# Substitutions in an antibody Fv against UPF0102 protein D3Z36_07980

The target is UPF0102 protein D3Z36_07980, from Bacillota: MAGAKHNQRAKGMQYEKLAAEFLEQKGFQVLQHNFYSRYGEIDLIARDEGYLVFVEVKYRESSRSGYPLEAVDGRKRRKICRTADAYCLRYGYSEGTPCRFDVVGIRGDEIIHILDAFEYVR

The starting Fv, with heavy (HC) and light (LC) chains each numbered sequentially, is: VH: QVQLVQSGAEVKKPGASVKVSCKASGYTFTSHGINWVRQATGQGLEWMGWILPSSGSTGYAQKFQGRVTMTRNTSISTAYMELSSLRSEDTAVYYCARIDKELGVYAFAYWGQGTTVTVSS VL: QSVLTQPPSVSAAPGQKVTISCSGSSSNIGRFSVSWYQQLPGTAPKLLIYDSNKRPSGIPDRFSGSKSGTSATLGITGLQTGDEADYYCGTRTDSLENFAVFGGGTKLTVL

Folding the sequences together gives this model.
Amino acid sequence: MAGAKHNQRAKGMQYEKLAAEFLEQKGFQVLQHNFYSRYGEIDLIARDEGYLVFVEVKYRESSRSGYPLEAVDGRKRRKICRTADAYCLRYGYSEGTPCRFDVVGIRGDEIIHILDAFEYVR
Amino acid sequence: QVQLVQSGAEVKKPGASVKVSCKASGYTFTSHGINWVRQATGQGLEWMGWILPSSGSTGYAQKFQGRVTMTRNTSISTAYMELSSLRSEDTAVYYCARIDKELGVYAFAYWGQGTTVTVSS
Amino acid sequence: QSVLTQPPSVSAAPGQKVTISCSGSSSNIGRFSVSWYQQLPGTAPKLLIYDSNKRPSGIPDRFSGSKSGTSATLGITGLQTGDEADYYCGTRTDSLENFAVFGGGTKLTVL
């Protein structure tokens, strides 16, 4: 039990590091890994071309398994948005700050980046 | 000091393949992606794709999908670009290039010296 | 055919000013910052302007850049014969399969 959860977190951190490197290769400035709030967590927070970008990292180890990656469901979107609100409040980003929610999908050795994967939700 | 040093000029026949190398120095090789950009004689610059040396993950321009393979050898800090099924239109100077993360934008701050590939019968 | 449109050539006398335009679309220049590259004869391109208007270390302030809407402009003042080169604009796009795009280049002649 504990070993399986630890192994899952270690793998998640490896893929988040790869996603961050991929985004930096694209010119993103990664601001933070794994921001937590009472509502949830955001895997990566970055800036890209004037946008504050909240990134969900999704991964599967098989490069031949079912495609495409699962969409971020409505409950997860709400958790991400509440956590993004908390981030903006904590670090002083105004309501007028351009924001975006992206997904980086990793499946085997393939990396997919979906800009504006979903809209802000209340 | 960041340097990207490429392999020498190549002459190839149509249908052959070419593999160009790009040896990096002056930084941690796995910390930055390597991009490949080509320039046909009297033409503009054309992005071909990139490789992340840490993982070997690649992204290829649509035009080259199926003909280009980008690889690396991290033990010798070298990236490679292989273009197969060569045509006369592939005659160009091939550059490796790198961004600078400190600039915070996607701009090629460092370039190799270029490798001339000539495809002729 | 280049995705970004530049004039094929421009010319001016030493000491004068020249501008080089670069036209794109909402999916490239309209969304992302512009870079400019100088290519002297027989050499690799060199980054001249990044983030639309910033100069890397070592680039003199007579080189300037700006961006408005889907267009960008490189300005060069105090022209010198050593400025004769090809100049390229570049930017990224929304597309992973065409991630970097460039202009066709502008040949600057100093007369």
């Amino acid at each position: 039990m504990a070993g399986a959860k630890h192994n899952q977190r270690a793998k998640g951190m490896q893929y988040e590091k790869l996603a961050a490197e991929f985004l930096e290769q694209k010119g993103f400035q990664v601001l933070q890994h794994n921001f937590y709030s009472r509502y949830g967590e955001i895997d990566l927070i970055a800036r890209d071309e004037g946008y504050l970008v909240f990134v969900e990292v999704k991964y599967r180890e098989s490069s031949r398994s079912g495609y495409p990656l699962e969409a971020v469901d409505g409950r997860k979107r709400r958790k991400i948005c509440r956590t993004a609100d908390a981030y903006c409040l904590r670090y002083g980003y105004s309501e007028g700050t351009p924001c975006r929610f992206d997904v980086v999908g990793i499946r085997g050795d393939e990396i997919i980046h979906i800009l504006d994967a979903f809209e802000y939700v209340r | 000091q960041v340097q990207l040093v490429q392999s020498g000029a190549e002459v190839k026949k149509p249908g052959a393949s070419v593999k160009v190398s790009c040896k990096a120095s002056g930084y941690t090789f796995t910390s930055h992606g390597i991009n490949w950009v080509r320039q046909a004689t009297g033409q503009g610059l054309e992005w071909m794709g990139w490789i992340l040396p840490s993982s070997g993950s690649t992204g290829y321009a649509q035009k080259f999908q199926g003909r280009v393979t980008m690889t690396r050898n991290t033990s010798i800090s070298t990236a490679y670009m292989e273009l197969s099924s060569l045509r006369s239109e592939d005659t160009a100077v091939y550059y490796c290039a790198r961004i600078d993360k400190e600039l915070g934008v996607y701009a090629f701050a460092y370039w190799g010296q270029g490798t001339t590939v000539t495809v002729s019968s | 055919q280049s995705v970004l449109t530049q004039p094929p050539s421009v010319s001016a006398a030493p000491g004068q000013k020249v501008t080089i335009s670069c036209s794109g679309s909402s999916s490239n220049i309209g969304r992302f910052s512009v870079s400019w590259y100088q290519q002297l004869p027989g050499t690799a391109p060199k980054l001249l302007i990044y983030d639309s208007n910033k100069r890397p270390s070592g680039i003199p302030d007579r080189f300037s850049g700006s961006k408005s809407g889907t267009s960008a402009t490189l300005g060069i003042t105090g022209l010198q014969t050593g400025d004769e080169a090809d100049y390229y604009c570049g930017t990224r796009t929304d597309s992973l399969e065409n991630f970097a795009v460039f202009g066709g280049g502008t040949k600057l002649t100093v007369l």

All structures and binding effects here are computed rather than measured, and may be mistaken.

1. Changing HC Gly33 to Asn and HC Trp50 to Gln is predicted to impair binding severely. In the starting design, our first parent, HC Gly33 in CDR-H1 hydrogen-bonds through its backbone to target Gln25, while HC Trp50 in CDR-H2 lies against target Gln25 and Lys26. The variant cannot be placed reliably, so either losing the ring or crowding position 33 could be responsible. The parent stays.

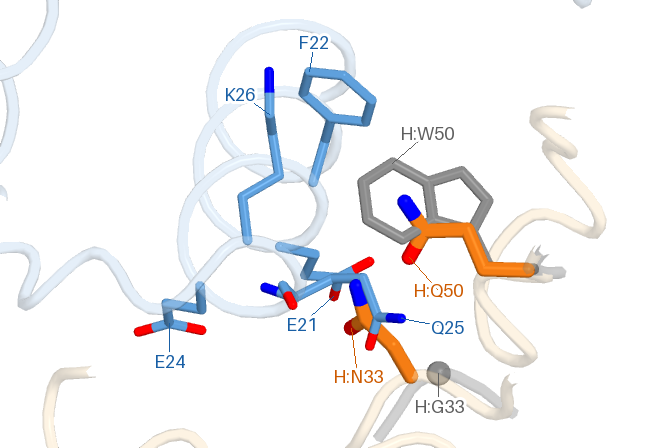
HC Gly33 to Asn and HC Trp50 to Gln are overlaid on the parent's pose, with old side chains gray, new ones orange and target residues, including Gln25 and Lys26, blue. In every panel, a dashed line is a polar contact in that particular model; the text follows the consensus of the predictions, so the two can differ.

2. With LC Phe99 to Ile, in CDR-L3, predicted affinity rises sharply. The phenyl ring rests on target Lys26, which isoleucine only grazes. In CDR-L1, however, LC Arg31 gains a salt bridge to target Asp116, and both it and LC Phe32 meet target Leu115. The smaller side chain may let the light chain settle more closely. This variant becomes the parent.

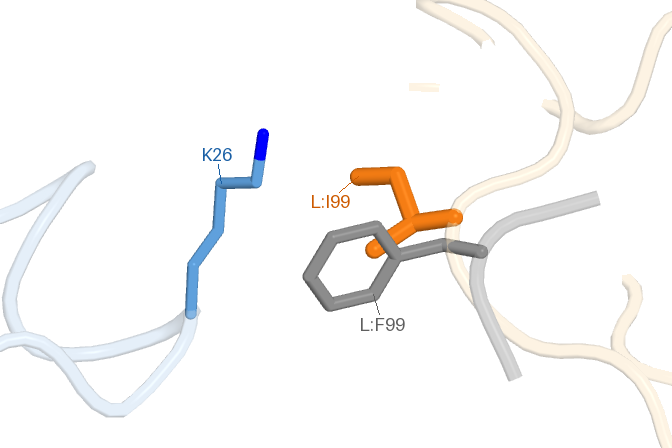
LC Phe99 to Ile is shown beside target Lys26.

3. HC Tyr106 to Ile, in CDR-H3, comes out behind in the prediction. Tyrosine spans target Gln25 and Lys26, whereas isoleucine keeps only Lys26. Neighbouring HC Val105 gains a backbone hydrogen bond to target Gly27 and contact with target Glu49, but these apparently cannot replace the ring's coverage of the helix. The parent keeps tyrosine.

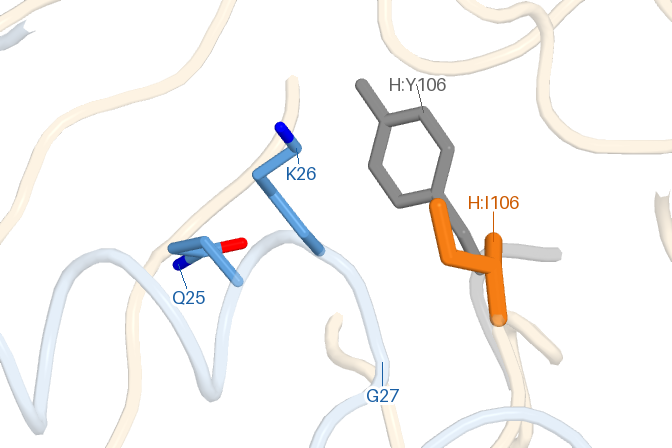
HC Tyr106 to Ile is shown with target Gln25, Lys26 and Gly27.

4. Together, LC Arg92 to Asn and LC Leu96 to Ile are predicted to be very damaging. In the parent's CDR-L3, Arg92 forms a salt bridge with target Asp48 and a hydrogen bond to the backbone of target Lys26, while LC Leu96 touches target Ile112. Asparagine lacks arginine's reach and charge, a plausible cause, but the variant has no dependable pose and the substitutions are not separated. Neither is kept.

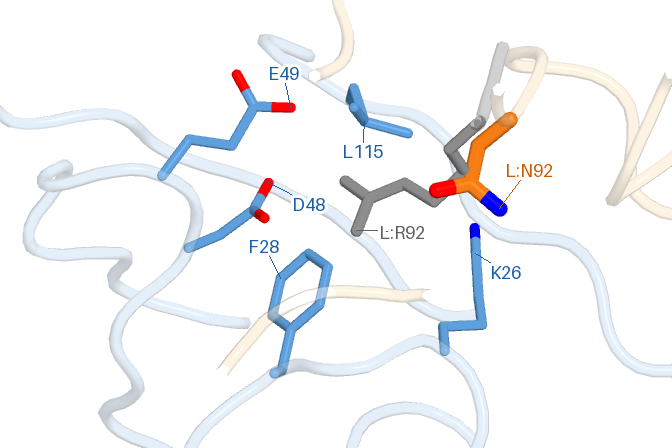
LC Arg92 to Asn appears near target Lys26, Asp48 and Glu49.

5. Predicted affinity falls steeply with HC Gly33 to Ser and LC Phe32 to Tyr. Serine retains the backbone hydrogen bond to target Gln25 and adds side-chain bonding and packing there. Tyrosine stays against target Glu49 but loses Leu115. That lost hydrophobic contact may matter, though the contacts do not readily explain so large a fall. Both substitutions are dropped.

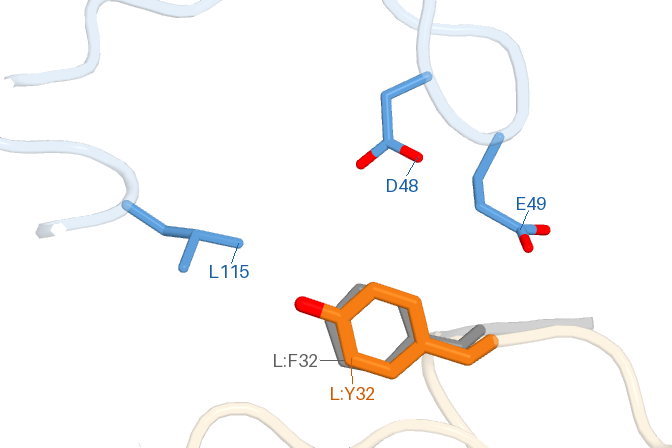
LC Phe32 to Tyr is drawn with target Asp48, Glu49 and Leu115.

6. Combining HC Tyr106 to Asn with LC Phe32 to Leu is predicted to be harmful. Asparagine hydrogen-bonds to the backbone of target Lys26 but gives up Gln25. LC Leu32 and LC Arg31 both lack the parent's contact with target Leu115, although HC Leu52 gains target Glu21. Reduced packing at either aromatic site could account for the result, and the parent stands.

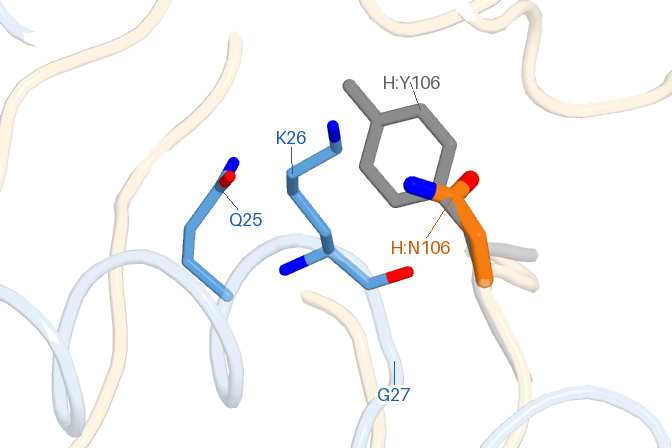
HC Tyr106 to Asn is shown beside target Gln25, Lys26 and Gly27.

7. Pairing HC Asp100 to Asn with LC Leu96 to Asn is predicted to improve binding. LC Asn96 keeps leucine's contact with target Ile112, extends to His113 and hydrogen-bonds to its backbone, as suits an amide beside a strand. HC Leu52 also picks up target Glu21. HC position 100, in CDR-H3, has no consistent target contact before or after, but removing its charge could contribute indirectly. Both substitutions pass into the new parent.

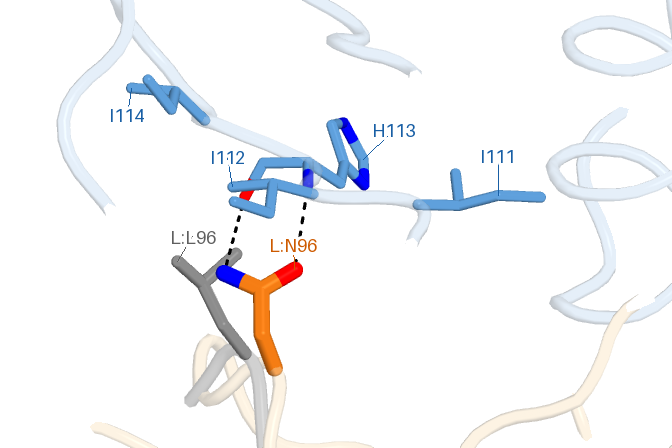
LC Leu96 to Asn appears alongside target Ile111 through Ile114.

8. HC Ser57 to Val, in CDR-H2, leaves predicted affinity about level. Serine only brushes target Leu18, Asp109 and Ile111, while valine sits against the hydrophobic Leu18 and Ile111. However, HC Trp50 loses its own contact with target Ile111, so gain and loss may cancel. The parent retains serine.

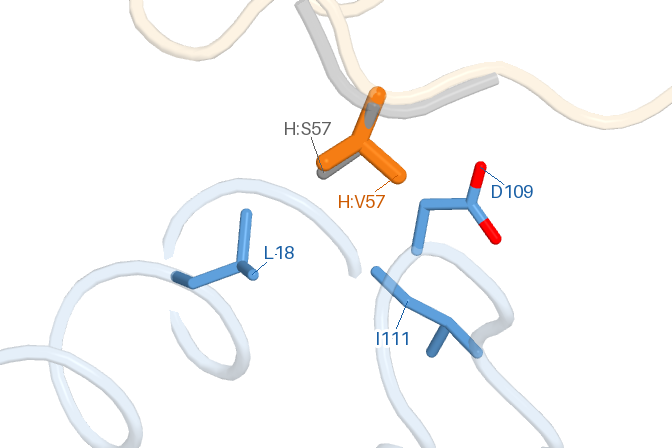
HC Ser57 to Val is drawn with target Leu18, Asp109 and Ile111.

9. In the same loop, HC Leu52 to Pro is predicted to impair binding. Leucine covers target Glu21, Phe22 and Gln25, whereas proline makes no lasting contact, and HC Trp50 loses target Ile111. HC Gly33 and HC Pro53 gain contacts with target Gln25, seemingly too little to replace leucine's fit against the helix. The variant is set aside.

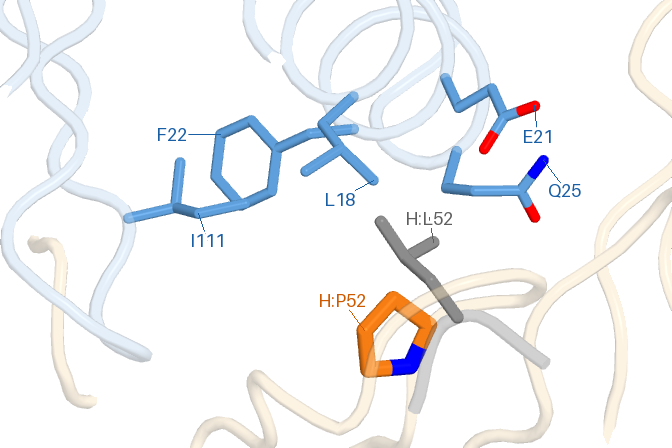
HC Leu52 to Pro is shown near target Glu21, Phe22 and Gln25.

10. LC Phe32 to His is predicted to be tolerated, with no clear gain. The smaller, more polar ring only skims target Glu49 and Leu115, where phenylalanine makes fuller contact. LC Asp94 now reaches target Leu115, perhaps compensating. Phenylalanine remains in the parent.

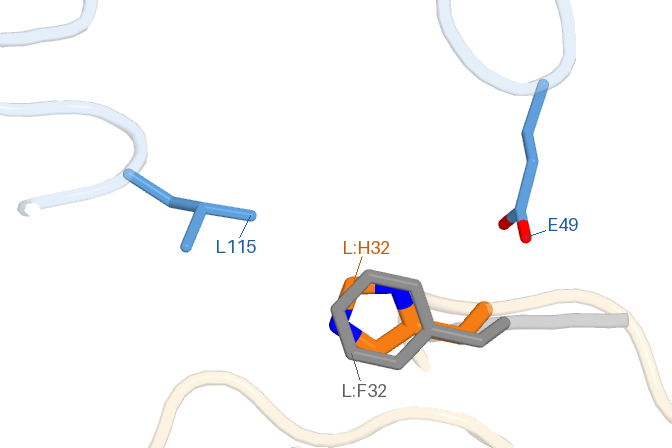
LC Phe32 to His appears with target Glu49 and Leu115.

11. HC Ser57 to Glu with HC Lys101 to Asn comes out roughly even in the prediction. Glutamate lies against target Leu18 and Asp109, which serine hardly reaches. In CDR-H3, asparagine trades lysine's salt bridge with target Glu24 for a hydrogen bond to that residue's backbone, and LC Arg92 loses its packing against target Lys26. The salt bridge seems replaceable, at least in this pairing. Neither substitution is carried forward.

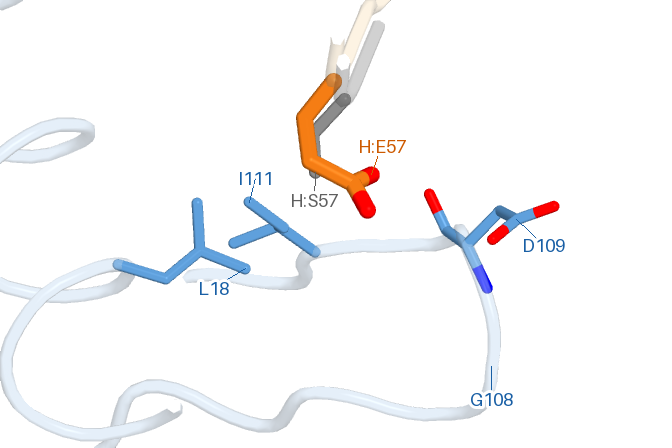
HC Ser57 to Glu is shown with target Leu18, Asp109 and Ile111.

12. HC Gly33 to Ala and HC Tyr106 to Phe are together predicted to be harmless, though no advance. Alanine packs and forms a backbone hydrogen bond with target Gln25, which this parent's glycine scarcely meets. Phenylalanine preserves the contacts with target Gln25 and Lys26, suggesting that the ring matters more than the hydroxyl. Nearby, HC Ser31 bonds to target Gln25, HC Trp50 exchanges target Ile111 for Lys26, and LC Ile99 loses contact with that lysine. The parent is unchanged.

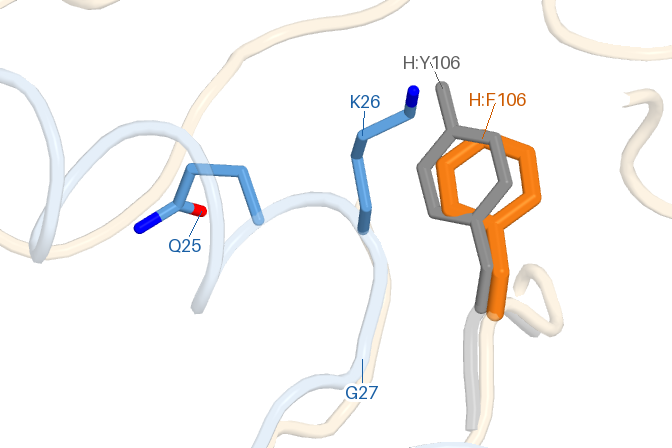
HC Tyr106 to Phe is drawn beside target Gln25, Lys26 and Gly27.

13. The variant with HC Leu52 to Trp and LC Arg92 to Ile comes out far behind in the prediction. No trustworthy pose emerges, so explanations are tentative. Tryptophan may be too bulky for leucine's place on the target helix, and isoleucine cannot reproduce arginine's bonds to target Asp48 and Lys26. Both are discarded.

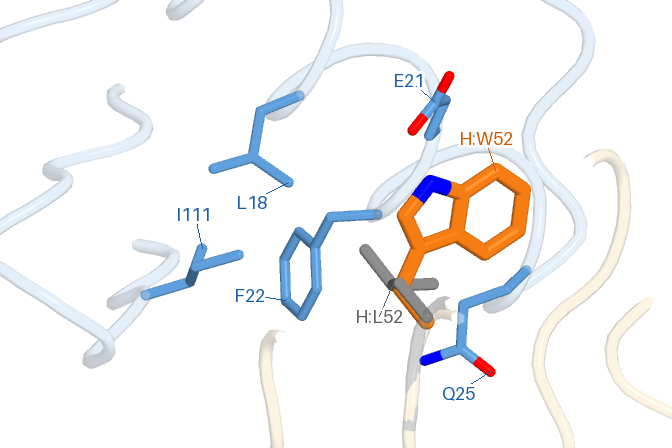
HC Leu52 to Trp is overlaid on the parent's pose near target Glu21, Phe22 and Gln25.

14. With LC Asp51 to His, in CDR-L2, predicted affinity hardly moves. Aspartate sits close to the similarly charged target Glu49, while histidine has no persistent target contact. Removing that repulsion brings no evident benefit, so it may cost little to begin with. The parent stays.

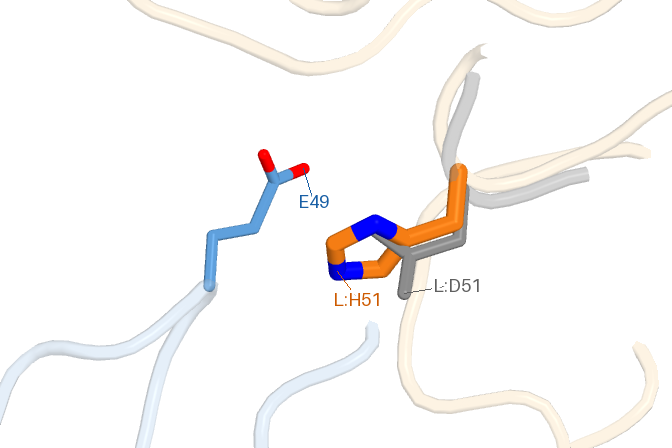
LC Asp51 to His is shown with target Glu49.

The best design overall is variant 7, which carries LC Phe99 to Ile, LC Leu96 to Asn and HC Asp100 to Asn, and comes out far ahead of the start in the prediction: VH: QVQLVQSGAEVKKPGASVKVSCKASGYTFTSHGINWVRQATGQGLEWMGWILPSSGSTGYAQKFQGRVTMTRNTSISTAYMELSSLRSEDTAVYYCARINKELGVYAFAYWGQGTTVTVSS VL: QSVLTQPPSVSAAPGQKVTISCSGSSSNIGRFSVSWYQQLPGTAPKLLIYDSNKRPSGIPDRFSGSKSGTSATLGITGLQTGDEADYYCGTRTDSNENIAVFGGGTKLTVL

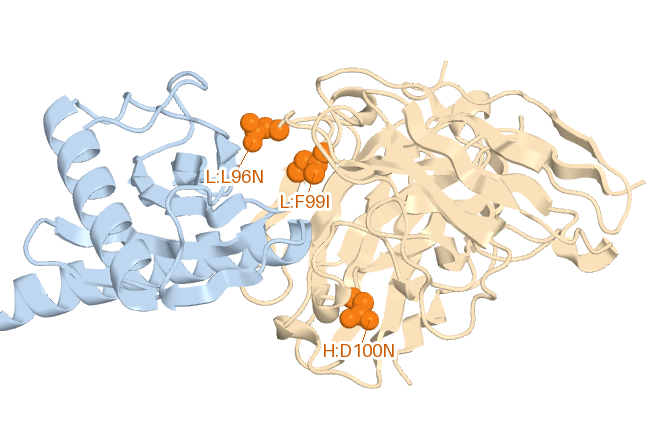
The whole final complex shows the target in pale blue and the binder in pale orange, with side chains that differ from the start as orange spheres.

So what does this target want? Along its helix from Glu21 to Lys26, the predictions favor broad packing from HC Trp50, leucine at HC 52 and an aromatic ring at HC 106. A small residue, glycine or alanine, fits HC 33. They also favor keeping LC Arg92, whose long, charged side chain reaches target Asp48 and the Lys26 backbone. The evidence for HC 33, HC 50 and LC 92 comes only from paired substitutions.

Toward target Ile112 through Asp116, the predictions favor an amide at LC 96 that can bond to the strand backbone, seen only together with HC Asn100. They strongly prefer isoleucine to phenylalanine at LC 99, a change accompanied by CDR-L1 contacts with target Leu115 and Asp116. HC 57, HC 101 and LC 51 appear more permissive, and LC 32 accepts histidine as well as phenylalanine.

The predictions argue against proline at HC 52, losing the ring at HC 106, and combinations that remove HC Trp50 or LC Arg92 or give up packing on target Leu115. Added contacts do not guarantee higher predicted affinity when existing ones are lost in exchange.